# Editing a nanobody against a Shewanella acetyltransferase

Our target was the [ribosomal protein bS18]-alanine N-acetyltransferase of Shewanella. The site lay where a strand near its N-terminus ran beside a helix.

Target sequence: MPMTLTLKTLSKEDAPKLHELESACHSFPMSLSNLETCFGRFYHVIGLFDDEEMLGFSILHQLFEDATLMDICVRPDAQGQGLGKRLTEALIELAATQGAERMMLEVRASNERAIALYRQMGFEQVGMRANYYQLEQGKEDAILMERLF

Starting nanobody: QVQLVESGGGSVQAGGSLRLSCAASGNTSSIKMMGWFRQGPGKEREGVASILKKVGLLYYTDSVKGRFTISQDNAKNTIYLQMNSLKPEDTAMYFCAGITPKFKSWEDPSLYDYWGRGTQVTVSS

Here is the predicted structure of the unmutated complex.
């Protein structure tokens, strides 16, 4: 039987759980205090659940027509099942419904899987930030991608 | 023309359950979000729960989180509200509504274009 997945909006009380997943997903995770700021006025935080168990989340920032995919995380043991796509689709539809004309994101240049997913979803590279992301040894570039609505 | 018709209201003792339905008919393809609002005696209409239909994103007001579940059956153009652990404070006329919200605020009734006539829910102590 396939998982029964639900998407729902989250509140600031969920921030500790988000930080837990954030730390499991990223080598240089956003701090708890930074995650708490993502529950401010122009932010939308969406959780993806199997029953009561959070499998991932994504964060949208939107100011009028300008939308940004701020973060996305799928719990490592739930990866490879299209959940990242589902979380991204939710942000795209929400942004479109709220009048977005464009959505931006930044992604590690080495993250070929995420870049390929974003291209499938209508994003194209529009720039690069040299030496933007931390590595254990040195830094790597960020690829800037944009989806037009 | 869009028509929204609620059903499933009634009376129940505190702690009980009810399931509301809202069937949409007419040119419903333009409806991006559907939801439930309620209006208690002497109170203003307030948002209860909504769903962004294409992706199934759910919204709930704080007072109903964990007790109410909104869902949809797109083949029937119908949304549902399963209401569990009902309290006297939940007593209200419940309305179905539909729209594409302009800038966020799923709970703002002034942003919704389509409304049902409402169904009464009464929870006795």

Every structure and outcome here came from computation, and no binding was measured. Numbering runs sequentially along each chain, not by an antibody scheme.

At the start, the nanobody's CDR2 met the target's strand residues L7 to T9 and I46, and its helix residues A90, E93, L94 and T97. All edits were to the nanobody. Each mutant was made from and compared with the baseline, the best design so far.

## V55->A and Y59->N

V55->A with Y59->N was expected to hurt binding. In CDR2, alanine kept valine's contact with target A90 but met E93 through a backbone hydrogen bond. Asparagine hydrogen-bonded to target T9, where tyrosine had rested, and binder L57 lost T9. Perhaps the polar contacts did not repay the lost nonpolar surface.

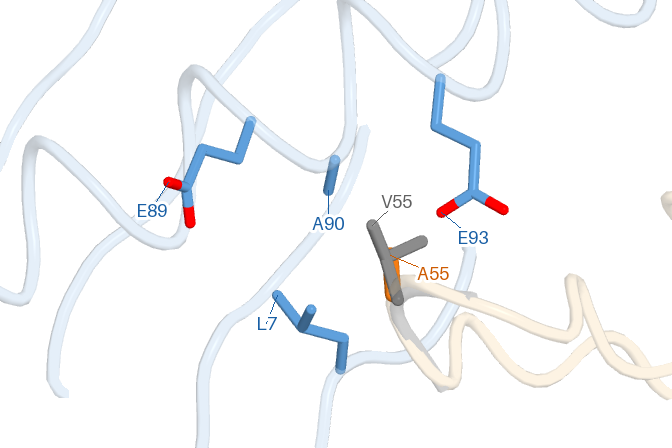
V55->A near target A90 and E93, with the old side chain gray, the new one orange and target residues blue. Throughout, dashed lines are the polar contacts of just the one model drawn; the text follows the consensus of the predictions, so the two can differ.

## V55->H and L57->W

Together, V55->H and L57->W were predicted to diminish binding sharply. Binder L57 had nestled among target L7, K8, T9 and I46, with V55 against the helix. The mutant could not be placed reliably, possibly because the rings crowded this space.

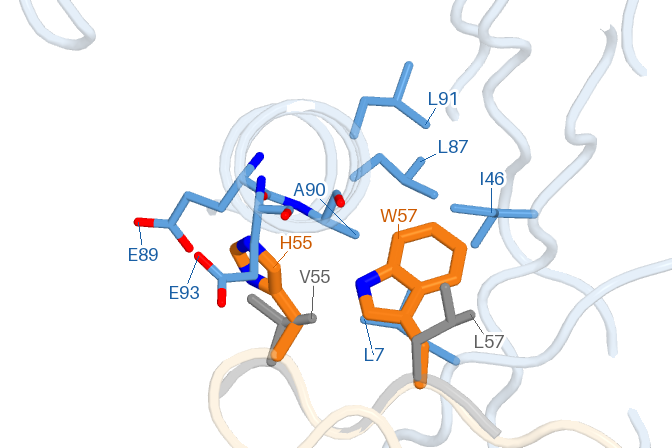
L57->W and V55->H laid onto the earlier pose, near target L7, I46, A90 and E93.

## L57->E and K102->P

A large predicted loss of binding followed L57->E and K102->P. No dependable pose emerged. Glutamate would put a charge beside target L7 and I46, while proline could have bent CDR3 where lysine had grazed target T97 to G99.

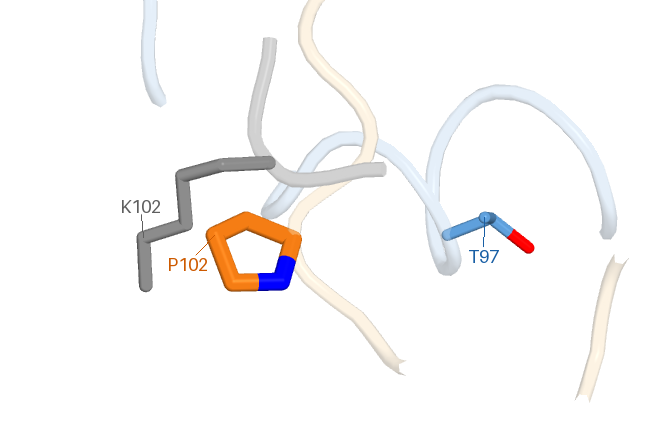
K102->P laid onto the earlier pose, near target T97.

## F103->K and K104->A

F103->K and K104->A left predicted binding about the same. In CDR3, position 103 traded a faint touch on target Q62 for faint ones on T97 and Q98, and alanine settled closer to Q98. The baseline stayed.

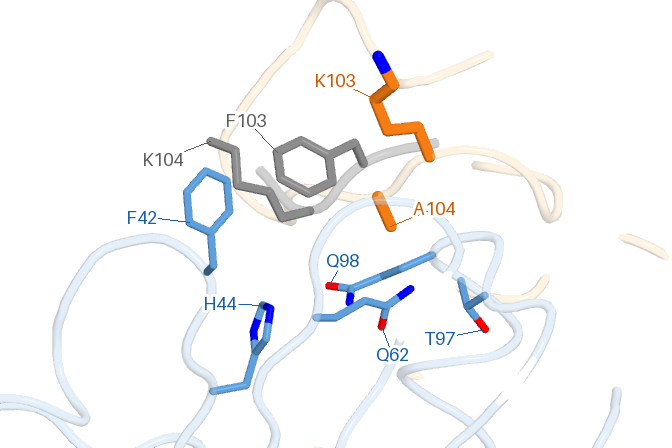
F103->K and K104->A near target Q62, T97 and Q98.

## Y59->I and K104->S

The pairing of Y59->I and K104->S was expected to hurt. Isoleucine still leaned on target T9, and serine turned a slight contact with Q98 into a backbone hydrogen bond. Binder L57 exchanged target T9 for L94, and binder Y60 hydrogen-bonded to T9. These contacts did not explain the loss.

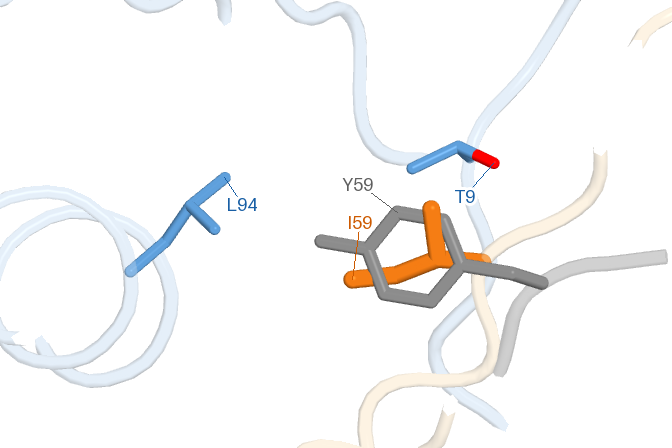
Y59->I near target T9 and L94.

## V55->R and Y59->L

V55->R plus Y59->L was predicted to diminish binding greatly. With the pose uncertain, neither the old helix contact nor that with target T9 could be confirmed. Arginine might have suited target E93 in charge, yet been too large for valine's place against A90.

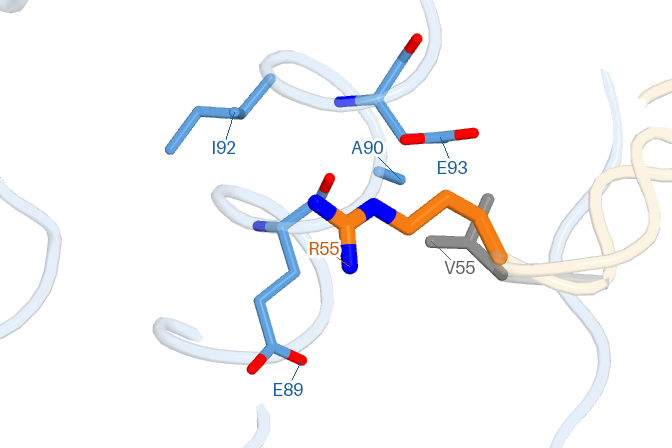
V55->R laid onto the earlier pose, near target E89, A90 and E93.

## L58->D and P101->Y

Predicted binding fell steeply with L58->D and P101->Y. Binder L58 had paired backbones with target L7 and T9 while lying against K8; P101 had only brushed T97. The mutant had no trustworthy pose. Aspartate favors strands poorly and may have upset that pairing.

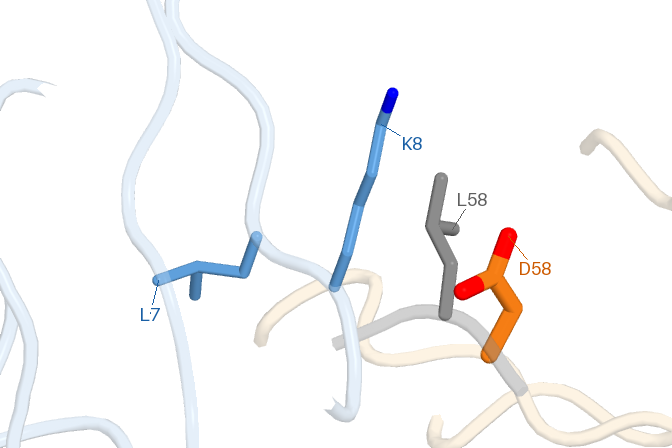
L58->D near target L7 and K8.

## Y59->M, K104->A and L111->S

Y59->M, K104->A and L111->S were predicted to boost binding, and all entered the baseline. Methionine replaced tyrosine against target T9, alanine skimmed Q98 as lysine had, and CDR3 position 111 still made no lasting contact. A flexible nonpolar chain may have fitted T9 better, but no edit was isolated. In this baseline, binder L57 also reached target L94, and F103 lay against target F64.

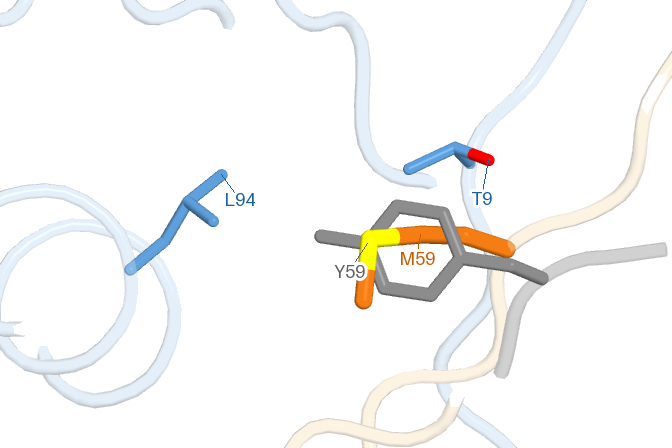
Y59->M near target T9 and L94.

## K54->G and F103->H

K54->G with F103->H was expected neither to help nor to hurt, so the baseline held. Glycine replaced lysine's contact with target E93 with a backbone hydrogen bond, and binder V55 gained target L7 and E89. Histidine kept target F64 and added E65. The gains may simply have offset the lost lysine.

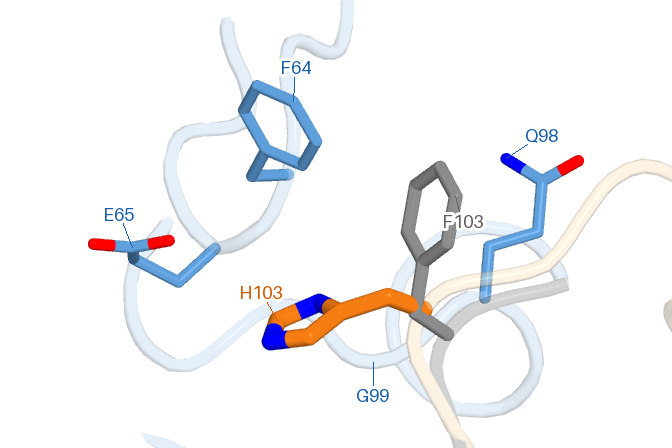
F103->H near target F64 and E65.

## G56->I, L57->R and P101->R

Combining G56->I, L57->R and P101->R was expected to hurt badly. No reliable placement was found. Arginine at 57 would bring charge among target L7, I46 and L94, and isoleucine would restrict CDR2 where glycine had grazed L7. The other arginine replaced a slight touch on target T97.

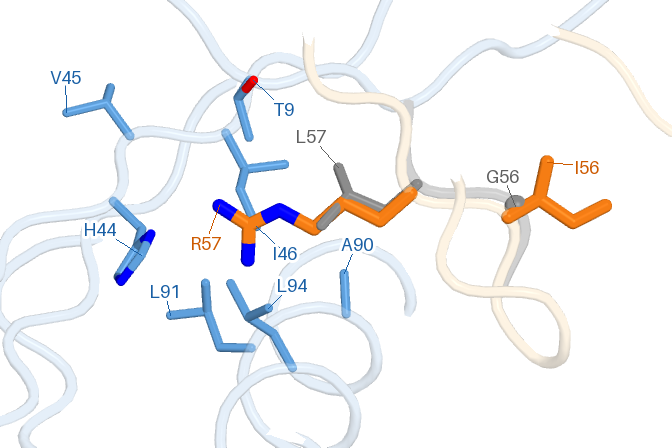
L57->R and G56->I laid onto the earlier pose, near target I46, A90 and L94.

## L52->F, L57->I and F103->L

L52->F, L57->I and F103->L were predicted to diminish binding severely. Binder L52 had covered target E93, L94 and T97, beside L57 in its hollow, and F103 had met target F64. Every replacement was nonpolar, yet the pose became uncertain, suggesting that shape mattered too.

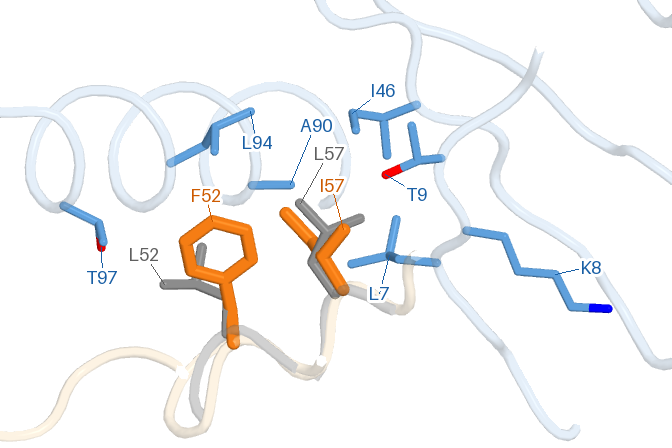
L57->I and L52->F near target L7, I46, L94 and T97.

## K32->G and L58->T

With K32->G and L58->T, binding was expected to suffer heavily. Threonine kept the backbone pairing with target L7 and T9 and added a hydrogen bond to L7's backbone, but lost leucine's contact with K8. In CDR1, glycine nearly let go of target T97. Backbone pairing apparently could not make up for the lost side chains.

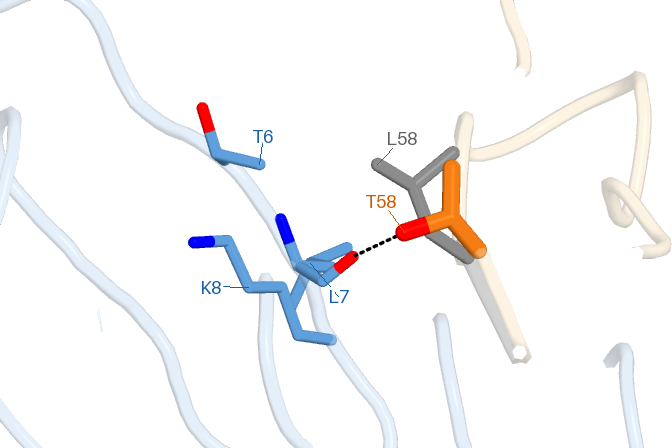
L58->T near target T6, L7 and K8.

## M33->Q, L57->N and F103->V

The mutant carrying M33->Q, L57->N and F103->V was predicted to bind far more weakly. Its pose was unresolved. Polar amides replaced CDR1's methionine against target T97 and the leucine among target L7, I46 and L94, while valine offered target F64 less surface. Any of these could have contributed.

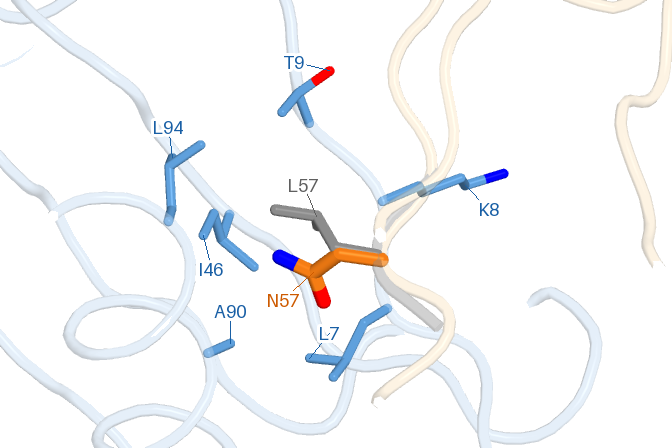
L57->N laid onto the earlier pose, near target L7, I46 and L94.

## G56->V and L58->D

G56->V alongside L58->D was expected to hurt greatly. Again no convincing pose formed. Aspartate may have disturbed the pairing with target L7 and T9, though valine could also have strained the loop where glycine had skimmed L7.

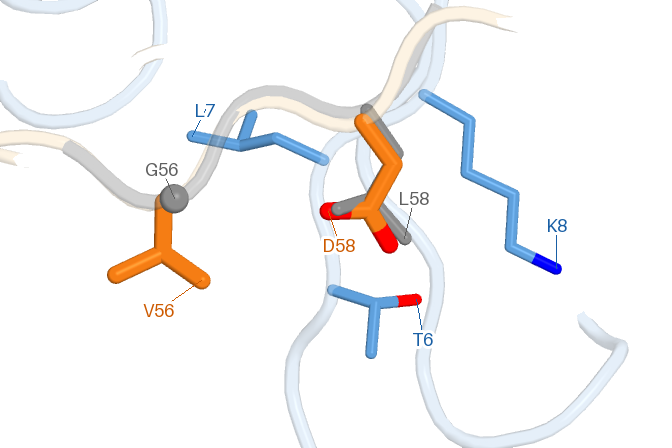
L58->D and G56->V near target T6, L7 and K8.

## F103->K and S105->T

F103->K with S105->T was expected to help, and both joined the baseline. Lysine left target F64, formed salt bridges with target E65 and E101, and rested against G99. Threonine brushed target Q98, where serine had made no lasting contact. Binder K65 paired with target D14, while binder L57 lost target T9.

Charge pairing was a plausible cause. However, F103->K had formed no salt bridges in the earlier, neutral mutant, so its value probably depended on the surrounding edits.

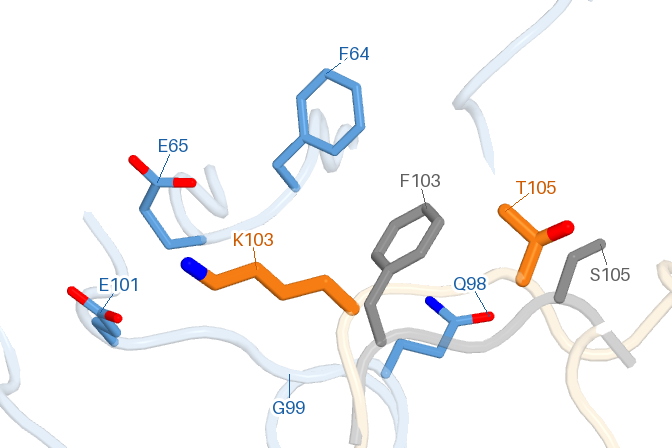
F103->K and S105->T near target E65, Q98, G99 and E101.

## K53->T and P101->K

K53->T and P101->K were predicted to boost binding, and both were kept. Neither new residue held a target contact, though proline had lain against T97. Instead, binder K103 and A104 formed backbone hydrogen bonds with target T97. Binder K32 and M33 lost T97, and binder K65 lost target D14. Removing proline may have freed CDR3 to settle, although the edits were not separated.

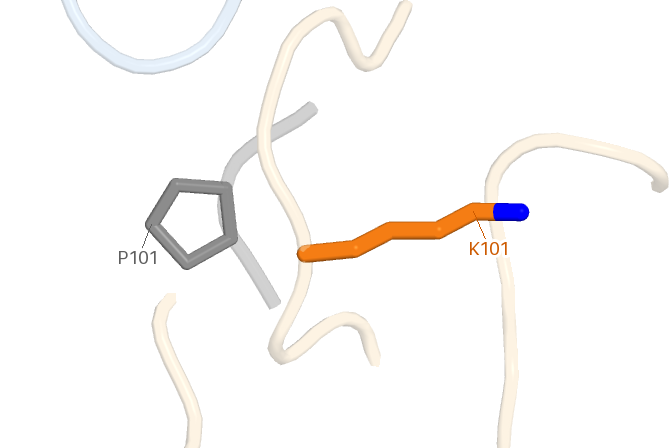
P101->K, with the old binder laid onto the new pose and no target residue close enough to draw.

## What this target wants

The best design carried K53->T, Y59->M, P101->K, F103->K, K104->A, S105->T and L111->S. It was predicted to bind far better than the start, with a confidently modelled interface.

Final nanobody: QVQLVESGGGSVQAGGSLRLSCAASGNTSSIKMMGWFRQGPGKEREGVASILTKVGLLMYTDSVKGRFTISQDNAKNTIYLQMNSLKPEDTAMYFCAGITKKKATWEDPSSYDYWGRGTQVTVSS

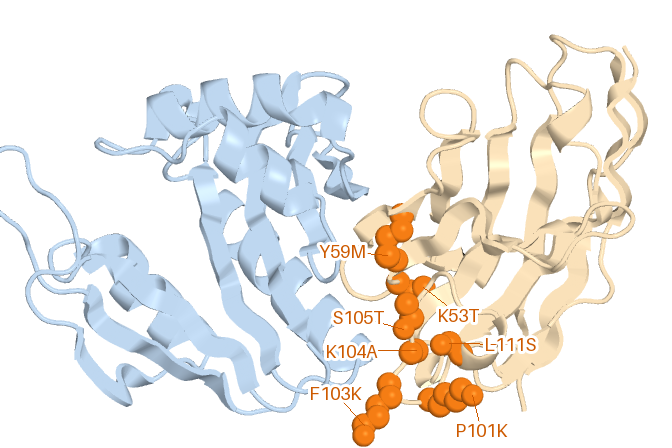
The final complex, target pale blue and binder pale orange, with side chains that differ from the start as orange spheres.

The predictions favored keeping the core of CDR2. That meant leucine at 57 among target L7, I46 and L94, and leucine at 58 against target T6 and K8, its backbone paired with L7 and T9. Binder L52, K54 and the compact V55 covered the helix around target E93, and methionine at 59 lay against target T9.

In CDR3, they favored lysine at 103 near target E65, alanine at 104, and a backbone able to hydrogen-bond with target T97.

They disfavored mutants with bulk at 52 or 55, branched residues replacing G56, short polar residues at 58, or any tested replacement of L57. Because edits always came in groups, these were patterns across mutants, not verdicts on single residues.